The target is the regulator of competence-specific genes from Erwiniaceae.

Target sequence: MDSSRRKTEEAKQRLAQLGEVKSRTQFGGYSLSVGETVFAVVAEGELYLRACEQIQPYITERKMEALSLNKRGVSVDLNYYRVDRSLWSDDDLLLSFSQICLLGAQKQQQERRKNRRLKDLPNIGIRMEMLLRQVGVSSIEMLKEQGAKSCWLRLHACNKHVGLTVLLALQGAIAGQHYEVLPLAVKEELRSWFSRYGQQEENIMHSGN

Starting minibinder sequence: SDEGLTPEERRRRLRKQLRAIILTRQIEIGINDLEEAIKNGASGKKIIRIIETIISLTKQLIAVLASN

Co-folded model of the target and the binder:
């Protein structure tokens, strides 16, 4: 019996003005999204909207119920609030609430993306992030603009033991991949560059590989 | 808040408030788009289109706030 599937299909139709609403099965229910932004869930045949700052006073005034999960005897309220019969029956009001919730979820997602740190990239941990910041590479944008070789040269200038593995790690971070799965041509070009740099250096540096 | 409002007047006020929230967010998005377009060296035509959208949304917000 699929009251949640039925509610999900009705919600997609009712909310079509928000954009292409997609659903995914999750833990005995459904999540609803526009693009990659989840803004609602369906659980036990009921629609729940993801709250944001702008809608919260109206959620409070309407006494909308939070979606609760029970974890080992402790009830945990989620940031999703139930659309009751009075809201569900009012097409314009439901659409307005849902649009505000979608816009709020989109803003939060964009703010999380803008606040991404170097350590959130592949191959780069908190120690490498600190080292990059010390040489003036303080953001993902700066790393991508300057490129792996230029950033490597800055690190190497401060520590002669910075070697080939770090160069590959920086390129992988820029490409969004673990450095071991970089294309062979990319790895070979970087190894050649590293070898030529090492041969040109009057004070030969012993790689920490 | 007004205890003397009819149910229909309360619903109209609520709809006005929610529409103003939506328009305010859309204006903020437009302003962010404008800033990004300028940073990225977008064409004058694209920048004008973004400004026209912001102006249109602002006029709608003013109309909503001025309504009863």
């Amino acid at each position: 019996m699929d009251s949640s599937r039925r509610k999900t299909e009705e919600a997609k139709q009712r909310l079509a003005q928000l954009g292409e609403v997609k659903s995914r099965t999750q833990f005995g229910g459904y999540s609803l999204s526009v693009g990659e932004t989840v803004f609602a869930v369906v659980a036990e045949g009921e629609l729940y909207l993801r709250a944001c700052e702008q809608i919260q006073p109206y959620i409070t005034e309407r006494k909308m119920e939070a979606l609760s999960l029970n974890k080992r005897g402790v009830s945990v309220d989620l940031n999703y609030y139930r659309v009751d019969r009075s809201l569900w029956s009012d097409d314009d009001l439901l659409l307005s609430f849902s649009q505000i919730c979608l816009l709020g979820a989109q803003k939060q997602q964009q703010e999380r993306r803008k606040n991404r740190r170097l350590k959130d990239l592949p191959n780069i941990g908190i120690r490498m992030e600190m080292l990059l910041r010390q040489v003036g590479v303080s953001s993902i944008e700066m790393l991508k603009e300057q490129g792996a070789k230029s950033c490597w040269l800055r690190l190497h200038a401060c520590n002669k033991h910075v070697g080939l593995t770090v160069l590959l790690a920086l390129q992988g971070a820029i490409a969004g991949q673990h450095y071991e799965v970089l294309p062979l041509a990319v790895k070979e070009e970087l190894r050649s560059w590293f070898s030529r740099y090492g041969q040109q250096e009057e004070n030969i540096m012993h790689s920490g590989n | 808040s007004d205890e003397g409002l009819t149910p229909e007047e309360r619903r109209r006020r609520l709809r006005k408030q929610l529409r103003a929230i939506i328009l305010t967010r859309q204006i903020e998005i437009g302003i962010n788009d404008l800033e990004e377009a300028i940073k990225n060296g977008a064409s004058g035509k694209k920048i004008i289109r973004i400004i026209e959208t912001i102006i249109s949304l602002t006029k709608q917000l003013i109309a909503v706030l001025a309504s009863n």

All structures and outcomes here are computed, not measured in an experiment.

## Mutant 1

Do the binder mutations L18V, I21T and I22W cost us anything in binding to the target?

Prediction: Yes, a large loss is expected, so the starting design remains the running best. Its L18, I21 and I22 sit on the first helix and gather around target I100, with L18 also against target Y58, S96 and F97. The mutant cannot be placed reliably. Shrinking two hydrophobic side chains while enlarging a third probably spoils the fit, though no single mutation can be blamed.

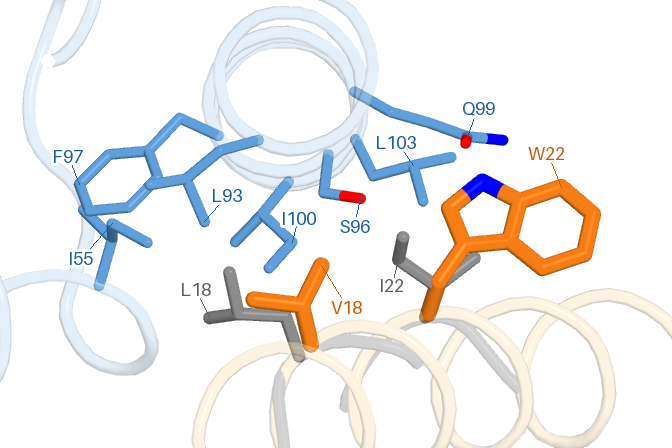
I22W and L18V are laid onto the earlier pose near target F97, I100 and L103, with old side chains gray, new ones orange and target residues blue. Only one of the repeated predictions is pictured each time, with dashes for its possible hydrogen bonds; the discussion ignores those that don't recur across predictions.

## Mutant 2

R15N: keep or toss, binding-wise?

Prediction: Toss; modelled binding worsens sharply. Binder R15 forms a salt bridge with D90 in a target loop, and with asparagine no dependable binding mode emerges. This short, polar side chain may give up the bridge while offering nothing in its place.

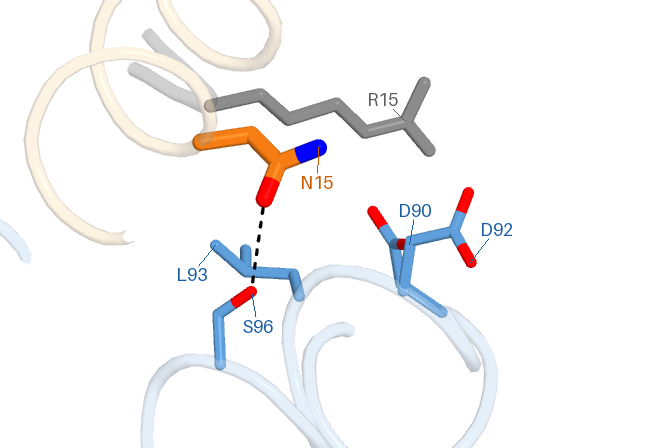
R15N is shown with target D90, D92 and L93.

## Mutant 3

Should I expect I21V to boost binding?

Prediction: No, expect a decline. Binder I21 rests against target Q54, Y58 and I100. Valine, one carbon smaller, still meets Q54 and I100 but loses Y58, and the hydrogen bond from binder Q17 to Y58 also disappears. Isoleucine's extra reach seems to support the arrangement around that tyrosine, and it stays.

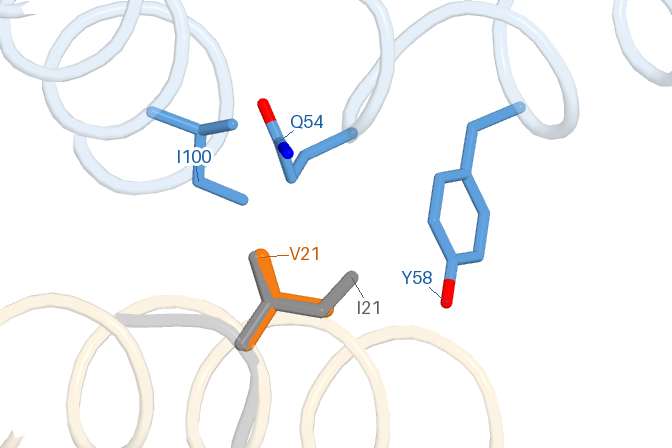
I21V is shown with target Q54, Y58 and I100.

## Mutant 4

Does I22Q cost us anything in binding?

Prediction: Yes, predicted binding falls steeply, and the mutation is dropped. Binder I22 lies along a target helix at S96, Q99 and I100. With glutamine the complex is uncertain, plausibly because an amide is costly to bury beside the hydrocarbon side chain of I100.

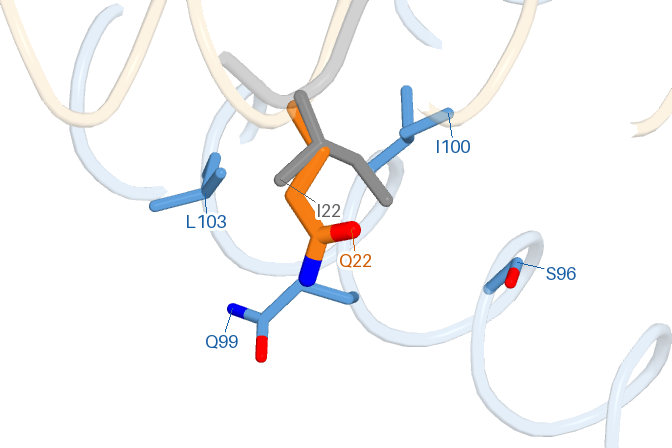
I22Q appears beside target S96, Q99 and I100.

## Mutant 5

Q17Y, L18N and I21L: keep or toss?

Prediction: Toss; computed binding is far weaker than for the running best. There, binder Q17 hydrogen-bonds to target Y58, while L18 and I21 each touch both Y58 and I100. The mutant has no trustworthy placement. A polar asparagine in this hydrophobic cluster is a reasonable suspect, but the added ring at 17 and the altered branching at 21 could also contribute.

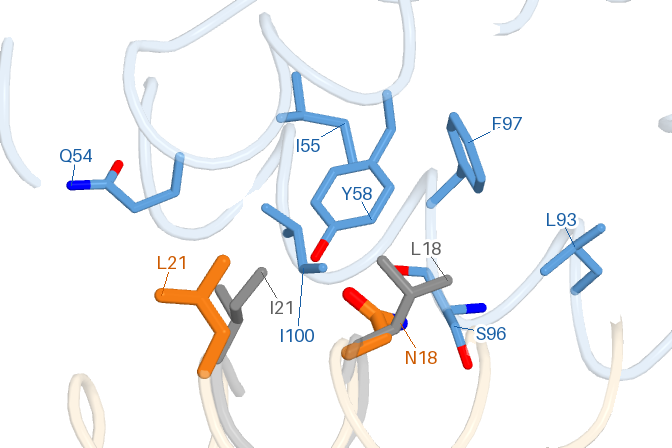
L18N and I21L are laid onto the earlier pose near target Y58, F97 and I100.

## Mutant 6

Should I expect Q17V to boost binding?

Prediction: No, expect weaker binding, so Q17 stays. The binder's glutamine both leans on target Y58 and hydrogen-bonds to it. Valine keeps the packing but has no polar side-chain group to make the bond, which suggests that nonpolar contact alone serves this position less well.

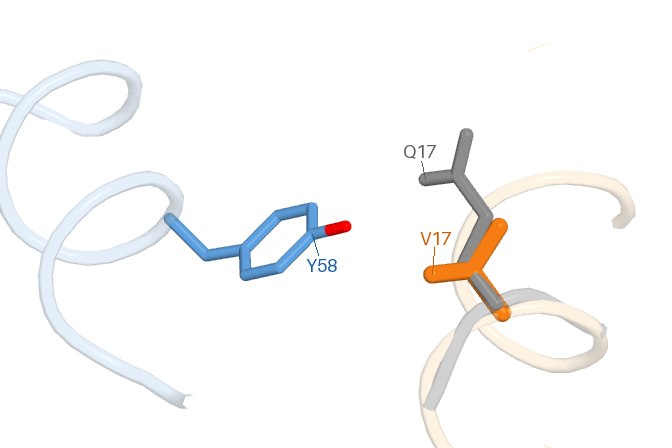
Q17V is shown next to target Y58.

## Mutant 7

Does L14W cost us anything in binding?

Prediction: Yes, the predicted cost is heavy, and leucine is retained. Binder L14 nestles against target Y58 and L93, a good chemical match for a medium-sized hydrophobic residue. Tryptophan leaves the binding mode unresolved, perhaps because its broad, rigid ring does not fit the same space.

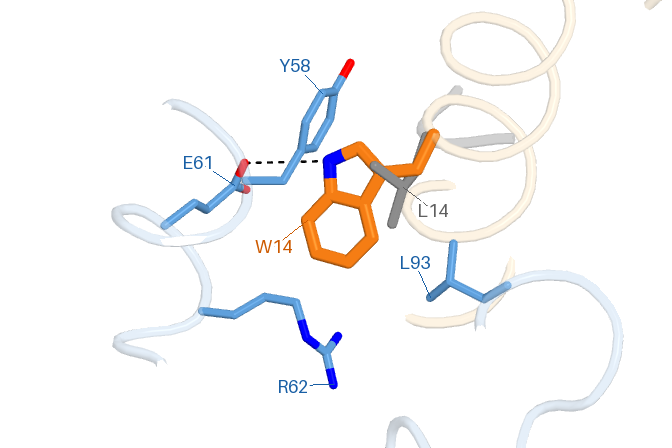
L14W appears with target Y58, E61, R62 and L93.

## Mutant 8

R11H: keep or toss, binding-wise?

Prediction: Toss; modelled binding is much worse. Binder R11 only grazes target D90, yet the histidine mutant cannot be positioned with confidence. So faint a contact does not explain so large a loss. Histidine is shorter and mostly neutral, so one possibility is that a positive charge reaching toward D90 matters here.

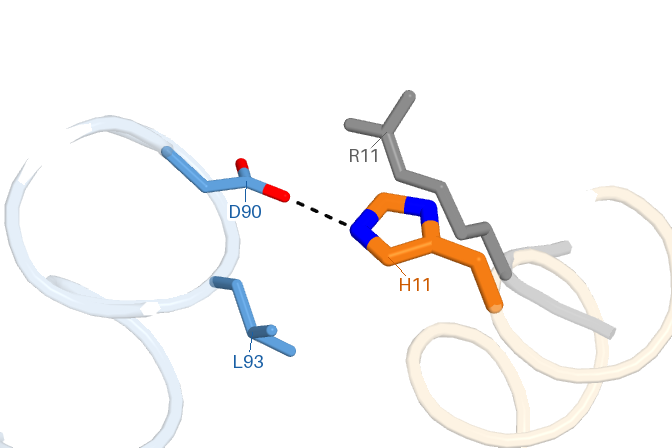
R11H is shown with target D90 and L93.

## Mutant 9

Should I expect I21M to boost binding?

Prediction: No, expect a steep decline, leaving the running best unchanged. Binder I21 fits against target Q54, Y58 and I100, whereas methionine yields no reliable complex. Hydrophobicity alone appears insufficient. Since valine does less harm, the site may prefer a stiff side chain that branches near the backbone to a long, flexible one.

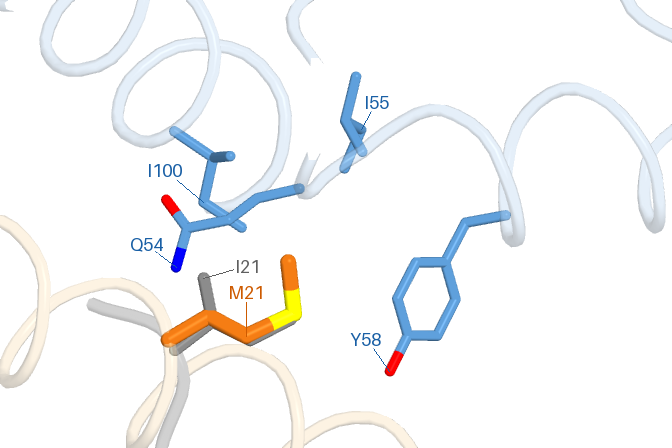
I21M appears among target Q54, I55, Y58 and I100.

## Mutant 10

Does Q17F cost us anything in binding?

Prediction: Yes, a large loss is predicted, and the mutant is set aside. Phenylalanine cannot reproduce the hydrogen bond from binder Q17 to target Y58, and no convincing bound structure results. Valine also lacks that bond but suffers less, so the ring's bulk may be an added burden.

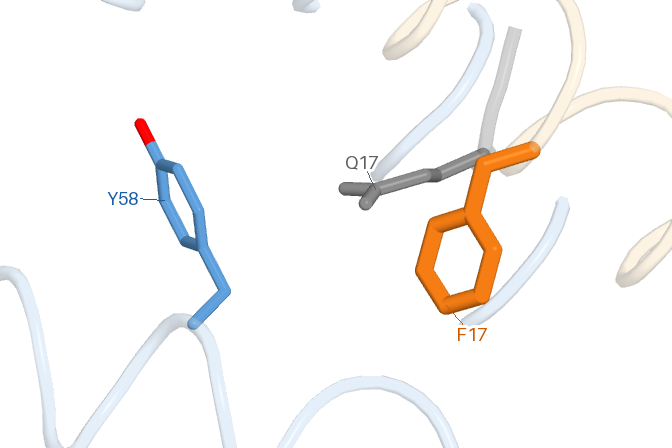
Q17F is shown beside target Y58.

## Mutant 11

E8A, R11K and Q17E: keep or toss?

Prediction: Keep; predicted binding improves, and this mutant becomes the running best. Binder K11 forms a salt bridge with target D90, which arginine only brushed. E17 preserves the hydrogen bond to target Y58, as a carboxylate can with a tyrosine hydroxyl, although glutamine's packing is gone. Position 8 has no lasting target contact before or after. The new bridge is a plausible source of the gain, but the three mutations are not tested separately.

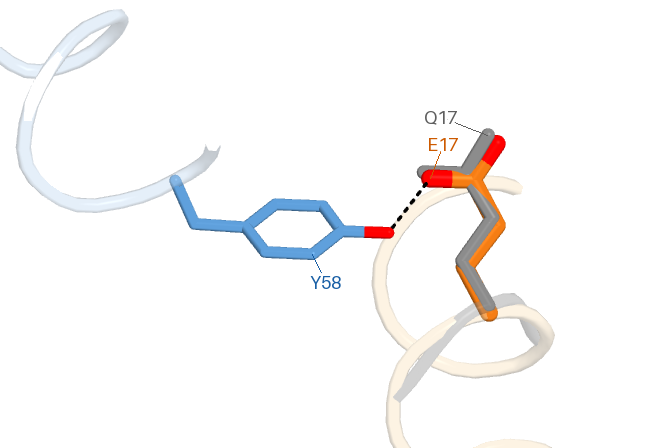
Q17E is shown with target Y58.

## Mutant 12

Should I expect R15K, E17S and I21E to boost binding?

Prediction: No, expect a severe drop, so mutant 11 remains the running best. In it, binder R15 pairs with target D90, E17 bonds to target Y58, and I21 covers target Q54, Y58 and I100. The new mutant's placement is uncertain. Burying a charge at 21 is probably costly and serine may be too short to reach Y58, though neither effect can be separated from that of R15K.

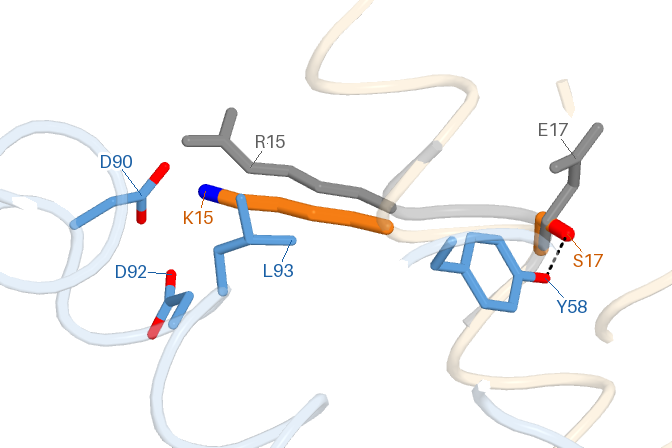
R15K and E17S appear with target Y58, D90, D92 and L93.

## Mutant 13

Does E28D cost us anything in binding?

Prediction: Yes, computed binding weakens, and E28 stays. Farther along the binder's first helix, this glutamate forms a salt bridge with target K107. Aspartate has the same charge but makes no steady contact with the target. Being one methylene shorter, it probably falls short of the lysine.

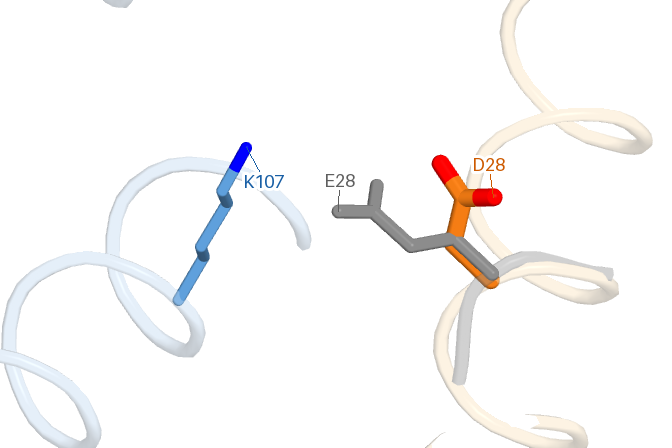
E28D is shown with target K107.

## Mutant 14

L14V, L18V and I21F: keep or toss?

Prediction: Toss; binding is predicted to be far worse. Binder L14, L18 and I21 surround target Y58 and between them also reach L93, F97 and I100. All three replacements are hydrophobic, yet no dependable complex emerges. The valines may leave gaps while phenylalanine crowds its neighbors, but each one's share is unknown.

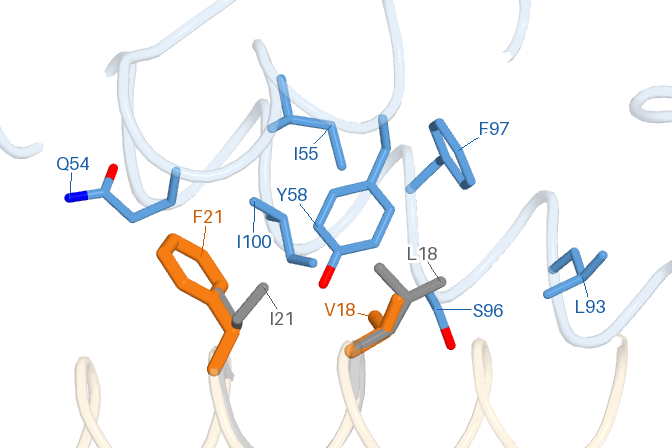
L18V and I21F are laid onto the earlier pose near target Y58, L93, F97 and I100.

## Mutant 15

Should I expect R15L to boost binding?

Prediction: Yes, a boost is expected, making this the new running best. Binder position 15 gives up its salt bridge with target D90 and instead settles against target D92 and L93. Leucine probably extends the neighboring hydrophobic patch, while binder K11 remains available to pair with D90. Asparagine is similar in size but polar, which may explain its different outcome, although it was tried before K11 was present.

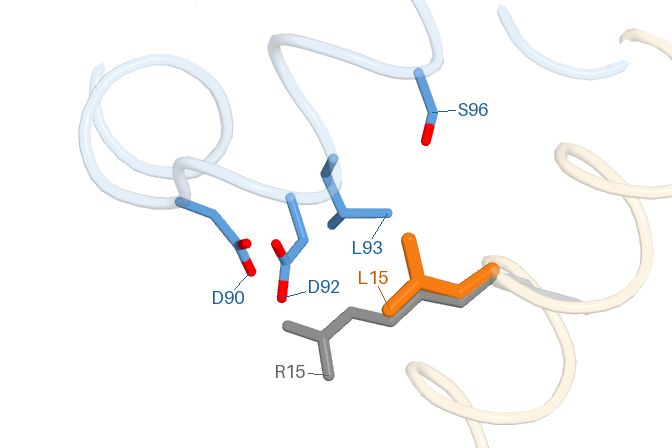
R15L is shown with target D90, D92 and L93.

## Mutant 16

Does R25L cost us anything in binding?

Prediction: No, it gains predicted binding and becomes the running best. Binder R25 touches target L103 and K107, which puts its positive charge close to the lysine's. Leucine keeps L103 and picks up target Q54 and I100. Nearby, binder I22 and Q26 now meet L103, and binder E28 adds packing against K107. The gain likely reflects both relief of charge repulsion and fuller coverage of a hydrophobic surface.

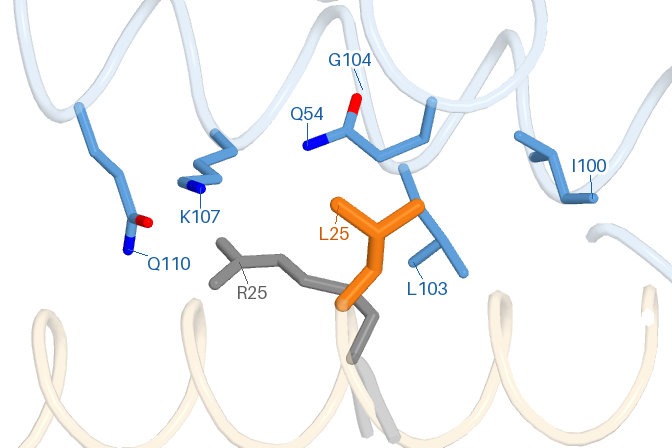
R25L appears among target Q54, I100, L103 and K107.

## Mutant 17

E35K, A42S and L65K: keep or toss?

Prediction: Either; modelled binding is about the same, so the running best stays as it is. Reversing the charge of binder E35 removes its salt bridge with target K114, and K35 finds no steady partner. Position 42 in the binder's loop and position 65 in its second helix make no lasting target contact in either form. The bridge seems dispensable, perhaps because it lies at the edge of the interface, though E35K is not tested alone.

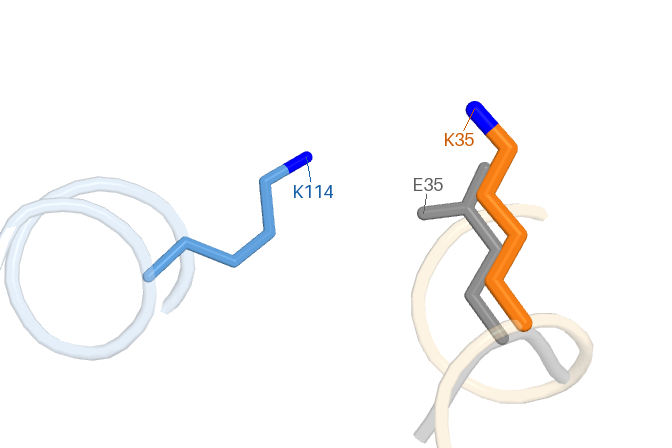
E35K is shown with target K114.

## The final design

The best design overall is mutant 16, which carries E8A, R11K, R15L, Q17E and R25L. It is predicted to bind far better than the starting design, and its interface is modelled with confidence.

Final sequence: SDEGLTPAERKRRLLKELRAIILTLQIEIGINDLEEAIKNGASGKKIIRIIETIISLTKQLIAVLASN

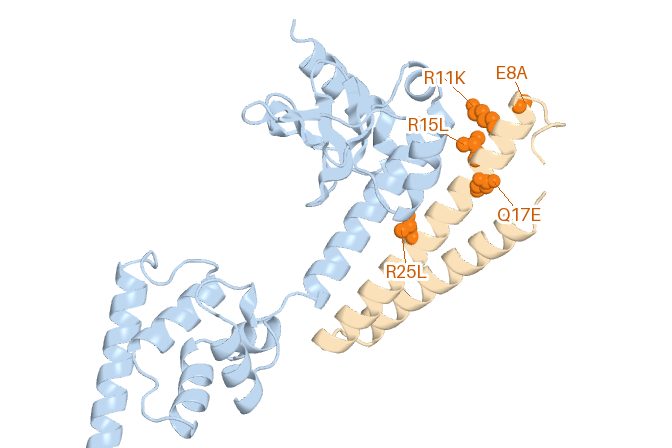
The whole final complex shows the target in pale blue and the binder in pale orange, with side chains that differ from the start as orange spheres.

## What this target wants

The predictions favor a hydrophobic stripe along the binder's first helix: L14, L15, L18, I21, I22 and L25, covering target Y58, L93, F97, I100 and L103. Leucine is preferred to arginine at 15 and 25. Shape appears to matter too, since isoleucine at 21 outperforms both valine and methionine.

Around the stripe, they favor polar side chains long enough to reach their partners: binder K11 for target D90, glutamate or glutamine at 17 for target Y58, and E28 for target K107. Binder I29, N32 and D33 engage target Q110, and E36 pairs with target R113, but these positions are untested. The bridge from binder E35 appears optional.

The predictions argue against polar or charged residues within the stripe, aromatic rings at 14 or 17, histidine at 11, shorter side chains at 21 or 28, and a positive charge at 25 beside target K107.